# Fitting an antibody to a molybdopterin synthase sulfur carrier

How does an antibody cover a small hydrophobic patch ringed by charges of both signs? That is the problem posed by this site on the sulfur carrier subunit of molybdopterin synthase from Acidobacteriota. Every structure and outcome here is a computed prediction, not a measurement.

Target: MKVKVLFFGATADLTRKRQAEIEITEDAVAANVLEQIFAEFPSLVKHHDKKSLLFSINQEYSSGDEKIKEGDELAIFTAVSGG

Starting antibody Fv: VH: QVQLVQSGAEVKKPGSSVKVSCKASGGTLNRYYVHWVRQAPGQGLEWMGEILVGLGPTDYNQRFKGRVTITADESTSTAYMELSSLRSEDTAVYYCARTDTTRYGEGLAIWGQGTLVTVSS VL: DIVMTQTPLSLSVTPGQPASISCRSSQSLLLSDGNSPLHWYLQKPGQSPQLLIYEASNRFSGVPDRFSGSGSGTDFTLKISRVEAEDVGVYYCMQDLSVPITFGQGTKLEIK

Modelled complex:
């Protein structure tokens, strides 16, 4: 199934994208999808930057345990304002 | 049904700042993507930045070198764009625009009426 | 930055005749689902821009069906099957694949 991934501020700078789409396995949770995103966009995590990243699912902050559905929209950004 | 109503025209001196407001009427900005776009006289459209209202992440066109700040007030459904260190070439109409839905990538469906900012000595 | 190049920059069309506007991006806009984040706007004289087409080919609500969009990747086209007097204005393409979000330079459509 496919999900949309948005990048803002520093994460957009690191990936050179505002949006992308990724194919994920059925029954994936947010943490699994994030690891796949890091694998597809390694610039996001080339050091210990994972701890500085926040993420949302359909405009709600995520703790990592949420089940991901077809057509969900993830956003990855830093705690500091982008730009 | 949703309308974006912007603050009125402004005349500013070089070196000052301007803050333009954009209020949603008949709807909300919360959970929507709000963009700011400007148009100098006789020229095309130039994207300035955006905010995801509610969660708060922003992005800016680096052409403005940190002179732009975009904020929002959820309680009043109002977005703001502040441009500092104004120059004569900043004379333009400034638009806010919102997506039709809370999903990204469906274009800028709803536009404010525009705010003319004139920078002159 | 992704550069969006429109051709022509200006065209004059007899009412009832078709018009075609090209938009080319400096990088592919293709997403893995086959969509391209490419949108078309019309700015009528003295007005704010209005959305016509989103994601290359989807007509926005209320837009007449004489407007259509096509293309993917780097080459996109907006077509007007029969130009009406109300279609006068400047047409812009826009990409939102990458930051900064960028517009084409505009295509002015006039009635001759």
């Amino acid at each position: 199934m496919k999900v949309k991934v948005l990048f803002f501020g520093a994460t957009a700078d690191l990936t050179r994208k505002r949006q992308a789409e990724i194919e994920i396995t059925e029954d994936a949770v947010a943490a699994n999808v994030l690891e796949q995103i890091f694998a597809e966009f390694p610039s996001l995590v080339k050091h210990h930057d994972k701890k500085s990243l926040l993420f949302s699912i359909n405009q709600e902050y995520s703790s990592g345990d949420e089940k991901i559905k077809e057509g969900d929209e993830l956003a990855i950004f830093t705690a500091v304002s982008g730009g | 049904q949703v309308q974006l109503v912007q603050s009125g025209a402004e005349v500013k001196k070089p070196g000052s700042s301007v803050k333009v407001s954009c209020k949603a009427s008949g709807g909300t900005l919360n959970r929507y993507y709000v963009h700011w776009v400007r148009q100098a006289p006789g020229q095309g459209l130039e994207w300035m930045g955006e905010i995801l209202v509610g969660l708060g992440p922003t992005d800016y066109n680096q052409r403005f070198k940190g002179r732009v700040t975009i904020t929002a007030d959820e309680s009043t459904s109002t977005a703001y764009m502040e441009l500092s260190s104004l120059r004569s070439e900043d004379t333009a109409v400034y638009y806010c625009a919102r997506t039709d839905t809370t999903r990204y990538g469906e274009g800028l469906a709803i536009w404010g009426q525009g705010t003319l900012v004139t920078v002159s000595s | 930055d992704i550069v969006m190049t429109q051709t022509p920059l200006s065209l004059s069309v007899t009412p009832g005749q078709p018009a075609s506007i090209s938009c080319r991006s400096s990088q592919s806009l293709l997403l893995s689902d086959g969509n391209s984040p490419l949108h078309w706007y019309l700015q009528k004289p003295g007005q704010s821009p209005q959305l016509l087409i989103y994601e290359a080919s989807n007509r926005f609500s209320g837009v007449p069906d004489r407007f259509s969009g096509s293309g993917s990747g780097t080459d996109f086209t907006l077509k007007i099957s029969r130009v009406e007097a109300e279609d006068v204005g400047v047409y812009y393409c826009m990409q939102d694949l990458s930051v900064p979000i960028t517009f084409g330079q505009g295509t002015k459509l006039e009635i001759k």

Numbering is sequential along each chain. Antibody residues are marked heavy or light, and unmarked residues are the target's. Each candidate is built on, and compared with, the best design so far, called the reference.

## The loops facing Q59 and R16 to Q19

Which way does heavy L52→W / light L97→R shift affinity, when the heavy leucine rests against Q59 and the light one pairs its backbone with R18 and Q19?

Sharply downward, by prediction. No reliable complex emerges, so contacts cannot explain it. Tryptophan may be too bulky, or arginine unwelcome near R18.

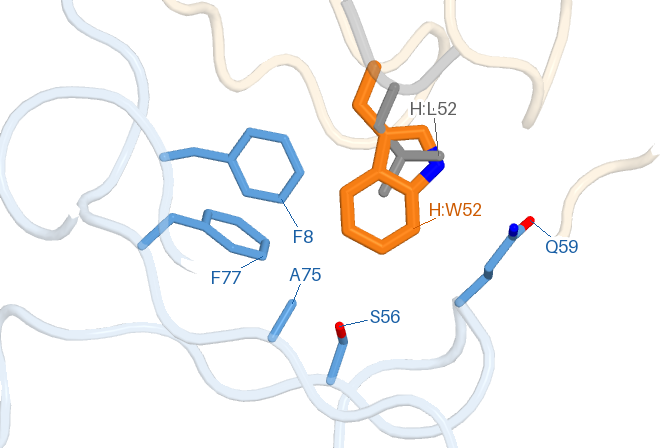
Heavy L52→W near F8, Q59 and F77, with the old side chain gray, the new one orange and target residues blue. Throughout, dashed lines are the polar contacts of just the one model drawn; a bond that most other predictions lack is treated as absent in the text.

Is heavy T102→L / light D96→Q / light S98→R tighter or looser? The original residues hydrogen-bond to Q59, Q19 and the R16 backbone, respectively.

Looser, the model predicts. Heavy L102 keeps its backbone bond, but light Q96 and light L97 each lose a bond to Q19. Light R98 also brings positive charge beside R16 and K17, probably adding repulsion.

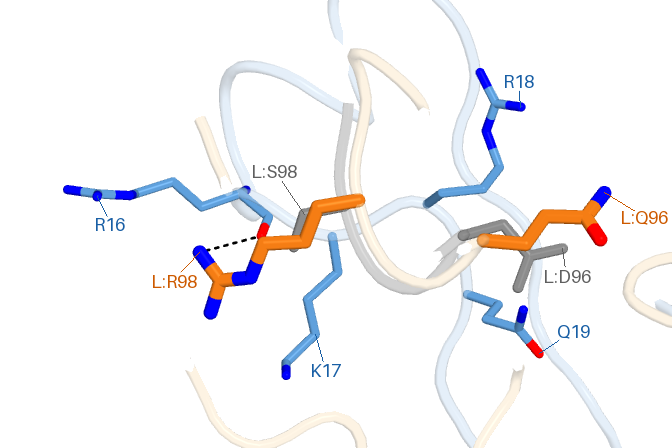
Light S98→R / light D96→Q beside R16, K17, R18 and Q19.

## The F8 patch and the E21 edge

Would heavy Y33→F / heavy T58→L make a better binder? The tyrosine lies against L6 and F8 and hydrogen-bonds to Q59 and E73, while the threonine only grazes F8, G9 and G82.

Probably, yes, and this candidate becomes the reference. Heavy F33 gives up the hydroxyl's bonds and contacts F8 and Q59, while heavy L58 and heavy Y104 also settle against F8. Fuller burial of that ring may explain the pair's gain.

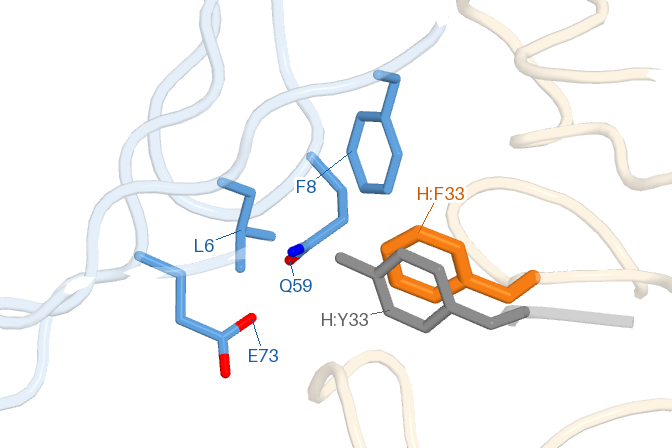
Heavy Y33→F among L6, F8, Q59 and E73.

What does heavy T102→P / heavy G105→S / light D33→S do to binding? The threonine now just brushes Q59 and E73, the glycine has no steady partner, and the aspartate sits near the like-charged E21.

Predicted binding is greatly reduced. Light S33 hydrogen-bonds to E21, but the new heavy residues hardly reach the target, and packing against E60, F77 and V80 is lost elsewhere. An altered CDR-H3 shape could be responsible.

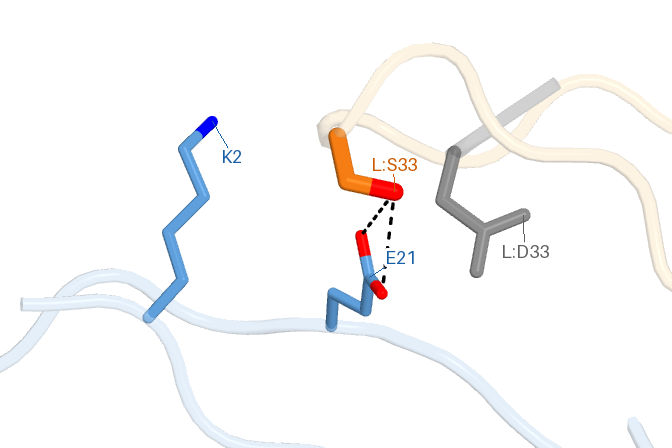
Light D33→S beside K2 and E21.

Where does affinity move with just heavy G105→S / light D33→S, replacing the same unengaged glycine and the same aspartate near E21?

Likely downward. The bonds to E21 form again, but heavy L58 and heavy Y104 come off F8. Since removing a repulsion should help, suspicion falls on heavy S105, which may restrict a loop that needs glycine's flexibility.

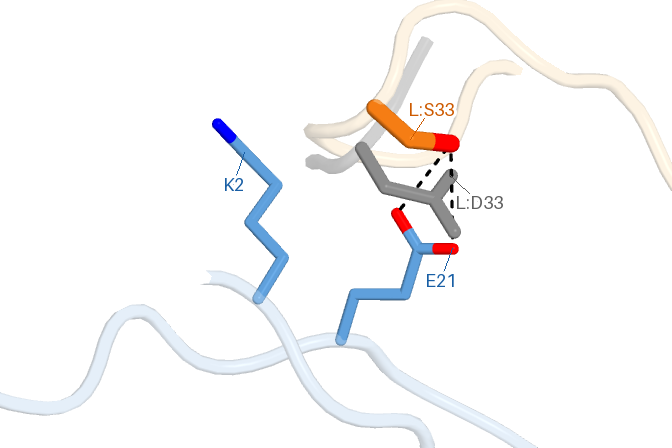
Light D33→S near K2 and E21, with the old binder laid onto the new pose.

Does heavy P57→L / heavy T102→P / light D33→S bind more tightly or more loosely? The outgoing proline contacts V80, the threonine skims Q59 and E73, and the aspartate faces E21.

More tightly, by prediction, and all three mutations pass into the new reference. The pose shifts: heavy L57 covers F8 and F77, the heavy P102 backbone bonds to Q59, and light S33 touches K2 and bonds to E21. Leucine's reach across two aromatic rings is a plausible cause, though it is not tested alone.

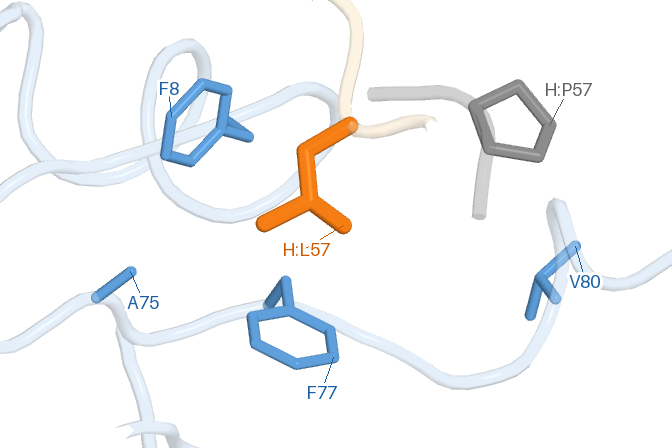
Heavy P57→L among F8, A75, F77 and V80.

## The light chain along the charged rim

Would heavy L52→Q / light S33→Y / light S98→N be an improvement? The leucine touches F8 and Q59, light S33 engages K2 and E21, and light S98 bonds to the R16 backbone.

Probably not; it looks far worse. Light Y33 spreads over K2 and E21 to E23, but heavy Q52 loses F8 and light N98 loses the R16 bond. Extra contact at the rim apparently cannot repay those losses.

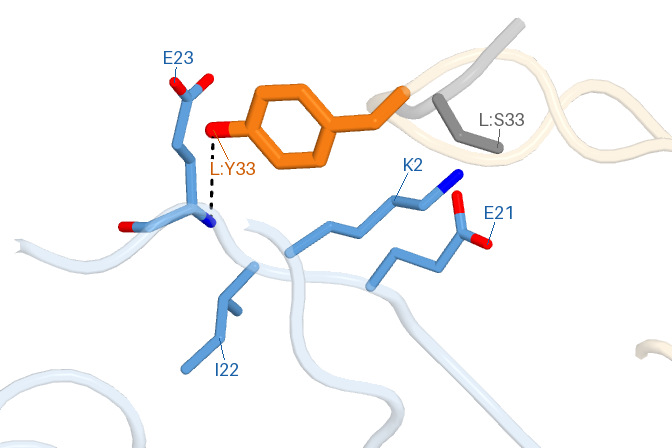
Light S33→Y beside K2, E21, I22 and E23.

How does binding respond to light N35→Y / light V99→E, where the asparagine grazes E21 and the valine leans on R18?

It is predicted to stay about the same, so the reference stands. Light Y35 finds no partner. Light E99 forms a salt bridge with R18 and contacts A12 and R16, but its closeness to the acidic D13 may cancel the benefit.

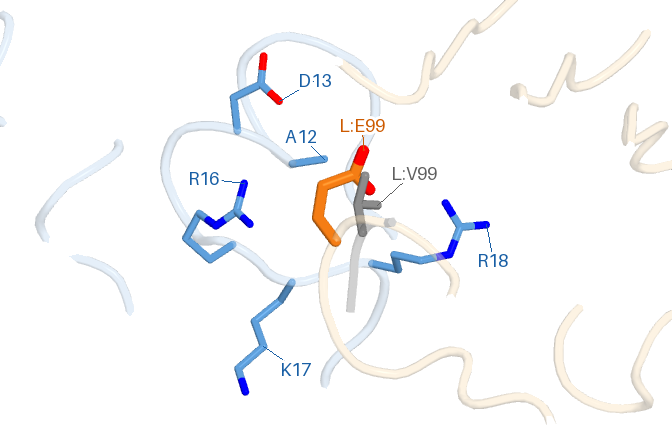
Light V99→E among A12, D13, R16 and R18.

In which direction does light N35→Y / light P100→D move affinity, given that the asparagine only skims E21 and the proline has no lasting contact?

Neither; affinity is likely unchanged. Light Y35 again stays free, and light D100 scarcely reaches R16. Both seem too peripheral to matter much.

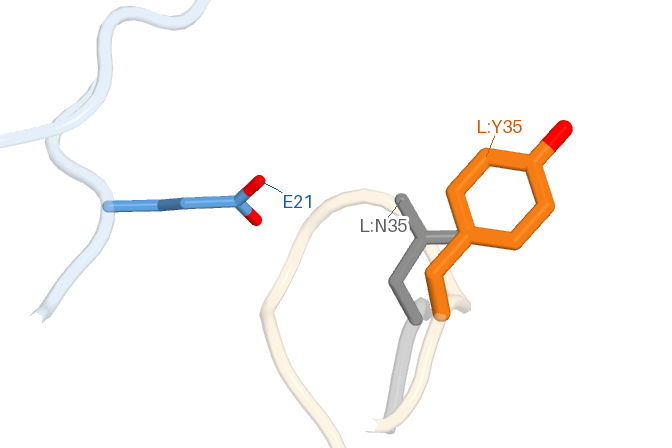
Light N35→Y near E21.

## The heavy chain around Y61, E73 and R18

Is heavy L55→Y / light L97→S a tighter or a looser binder? The heavy leucine lies against Q59 and Y61, and the light one makes backbone bonds with R18 and Q19.

Far looser in the model, with no dependable pose to inspect. Tyrosine might crowd Y61, or serine might let the light loop slip from its pairing.

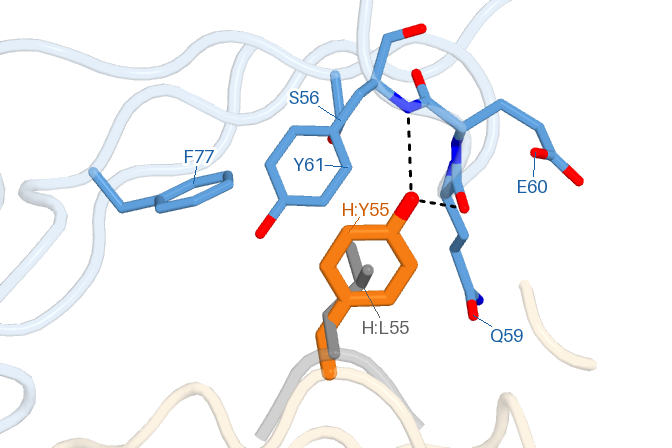
Heavy L55→Y near Q59, Y61 and F77.

Would heavy L52→V / heavy R103→E / heavy G105→A help? The leucine contacts F8 and Q59, the arginine bonds to the G71 backbone and pairs with E73, and the glycine brushes K4.

Probably not; it looks much worse, and no trustworthy complex forms. Placing glutamate opposite E73 is a likely liability, although the shorter valine or the stiffer alanine could contribute.

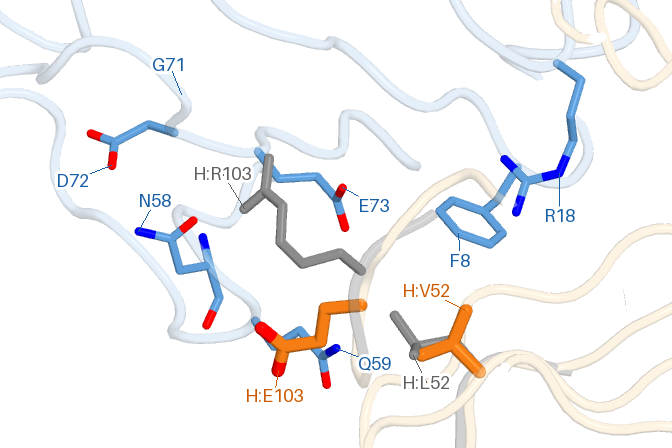
Heavy R103→E / heavy L52→V near F8, Q59, G71 and E73, with the candidate laid onto the reference pose.

What follows for binding from heavy E50→Q / heavy G105→S, when the glutamate forms a salt bridge with R18 and the glycine lightly touches K4?

Reduced binding is expected. Neutral heavy Q50 loses the bridge, heavy S105 only grazes K4 and E73, and neighbouring heavy Y104 loses its backbone bond to K4. Both the missing charge and a disturbed loop may matter.

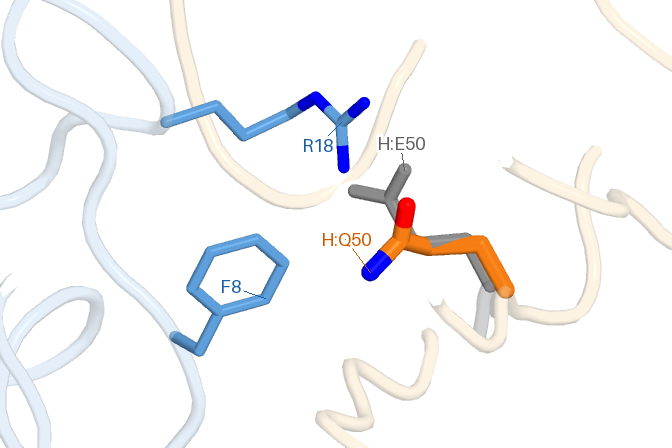
Heavy E50→Q beside F8 and R18.

Which way does affinity go with heavy P102→S / heavy R103→L / light S98→E? The proline's backbone bonds to Q59, the arginine holds G71 and E73, and the serine bonds to R16.

Down, most likely. Heavy S102 keeps its bond and light E98 gains a salt bridge with K17, but heavy L103 merely rests against E73, and heavy D59 loses its bridge to R18. One new ion pair seems a poor trade for those given up.

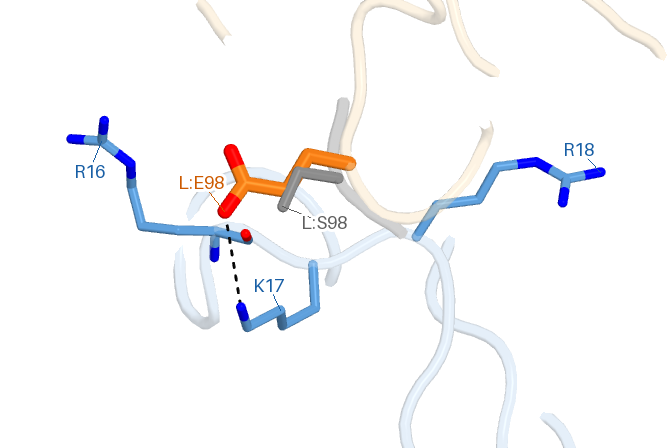
Light S98→E beside R16, K17 and R18.

## From the light loops to the central strands

Does light L31→N / light E55→V / light S98→Q tighten or loosen binding? The leucine touches E21, the glutamate skims K4, and the serine bonds to the R16 backbone.

It loosens it greatly, by prediction. Light N31 contacts A20 and E21, light Q98 keeps the R16 bond, and light V55 has no steady contact, which explains little. The cost may lie farther off, where heavy R31, heavy L52 and heavy L58 lose contacts with Q59, F8 and G9.

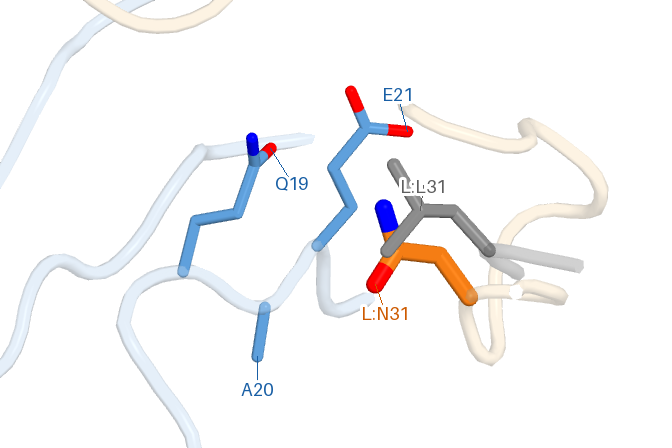
Light L31→N beside Q19, A20 and E21.

Would heavy L57→V / light S33→A / light L97→P improve the binder? Heavy L57 covers F8 and F77, light S33 bonds to E21, and light L97 pairs with the backbone of R18 and Q19.

Probably not; it looks far worse and yields no convincing pose. Proline lacks an amide hydrogen and could break the backbone pairing, while valine shortens a hydrophobic contact and alanine removes a hydroxyl.

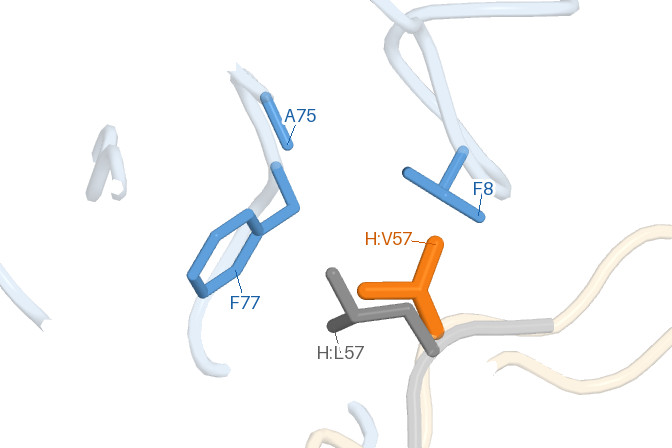
Heavy L57→V near F8, A75 and F77, with the candidate laid onto the reference pose.

What is the effect of heavy L55→G / heavy Y104→D / light L97→Q? Heavy L55 contacts Q59 and Y61, and light L97 pairs with R18 and Q19. The tyrosine lies across L6, R18 and Q19, hydrogen-bonding to R18 and, through its backbone, to K4 and E73.

Modelled binding is much reduced, and the pose is too uncertain to read. Stripping away two packing side chains probably hollows out the interface.

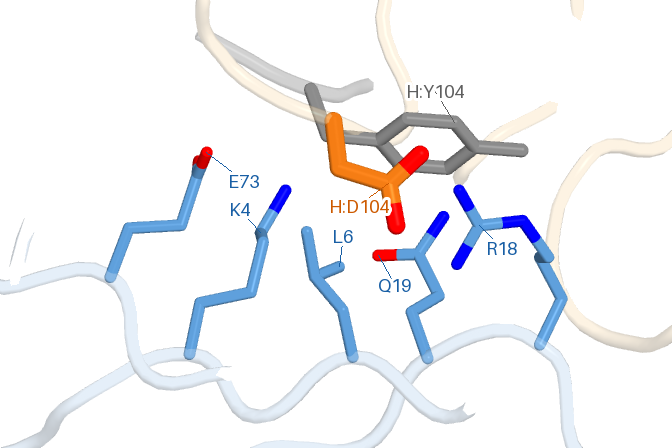
Heavy Y104→D among K4, L6, R18, Q19 and E73, with the candidate laid onto the reference pose.

Does affinity rise or fall with heavy F33→Y / light L30→E / light S33→D? The phenylalanine touches L6 and F8, the leucine has no steady contact, and the serine engages K2 and E21.

Neither; it is likely about the same. Heavy Y33 adds a bond to E73, light E30 stays clear, and light D33 exchanges its E21 bonds for a like-charge approach. These effects may be small, or may offset each other.

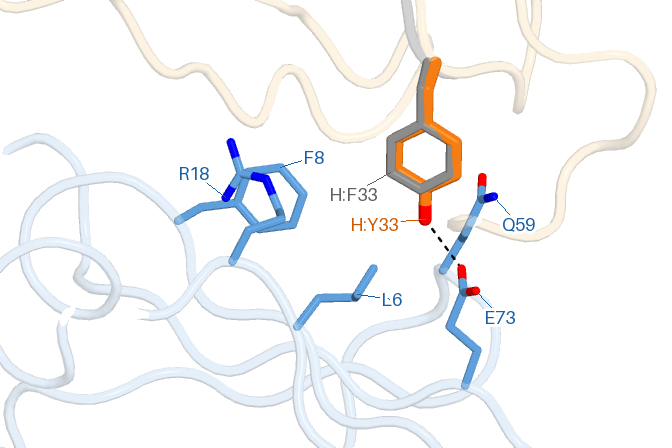
Heavy F33→Y among L6, F8, Q59 and E73.

Is heavy L57→A / heavy Y104→A tighter or looser, when the leucine covers F8 and F77 and the tyrosine spans L6, R18 and Q19?

Looser, the model suggests. Heavy A57 still reaches both rings, whereas heavy A104 keeps only L6 and a backbone bond to E73. Heavy D59 also loses its salt bridge, so a poorer hold on R18 is a likely reason.

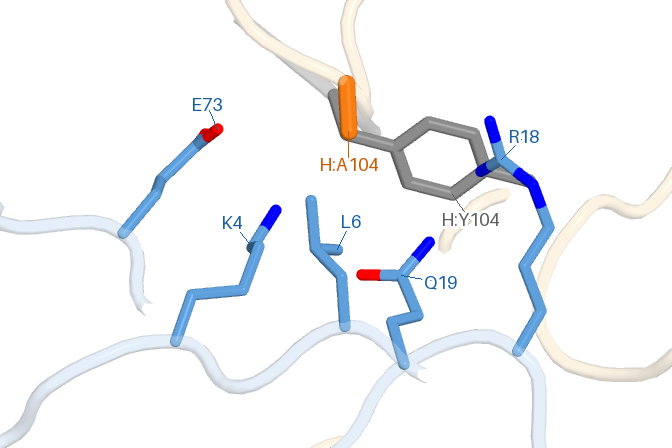
Heavy Y104→A among K4, L6, R18, Q19 and E73.

## The whole interface

Which design comes out best? It carries heavy Y33→F / heavy P57→L / heavy T58→L / heavy T102→P / light D33→S and is predicted to bind far better than the start.

Final Fv: VH: QVQLVQSGAEVKKPGSSVKVSCKASGGTLNRYFVHWVRQAPGQGLEWMGEILVGLGLLDYNQRFKGRVTITADESTSTAYMELSSLRSEDTAVYYCARTDTPRYGEGLAIWGQGTLVTVSS VL: DIVMTQTPLSLSVTPGQPASISCRSSQSLLLSSGNSPLHWYLQKPGQSPQLLIYEASNRFSGVPDRFSGSGSGTDFTLKISRVEAEDVGVYYCMQDLSVPITFGQGTKLEIK

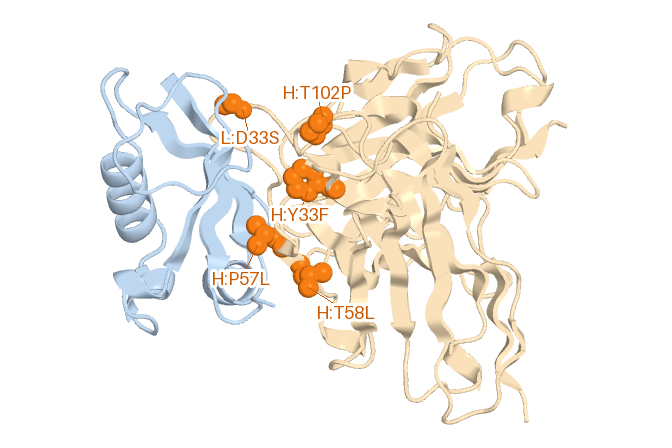
The final complex, with the target pale blue, the binder pale orange and side chains that differ from the start as orange spheres.

What does this target want from a binder?

The predictions favor hydrophobic cover over L6, F8, Y61 and F77, supplied by an aromatic ring at heavy 33 and leucines at heavy 52, 55 and 57, with heavy L58 alongside. Tyrosine at heavy 104 links this patch to R18. Around it they favor opposite charges: acids at heavy 50 and 59 for R18, and arginines at heavy 103 for E73 and heavy 31 for E60. The light chain mainly supplies hydrogen bonds, through light D96, light S98 and the backbone of light L97. Serine at light 33 suits E21 but does not appear essential.

The predictions disfavor adding positive charge near R16 and K17 or giving up the salt bridges to R18 and E73. Every candidate that replaces heavy L52, heavy G105, light L97 or light S98 fares worse, whereas light 30, 35, 99 and 100 appear tolerant of the mutations tried. Because the mutations come in groups, each of these single-position preferences remains an inference.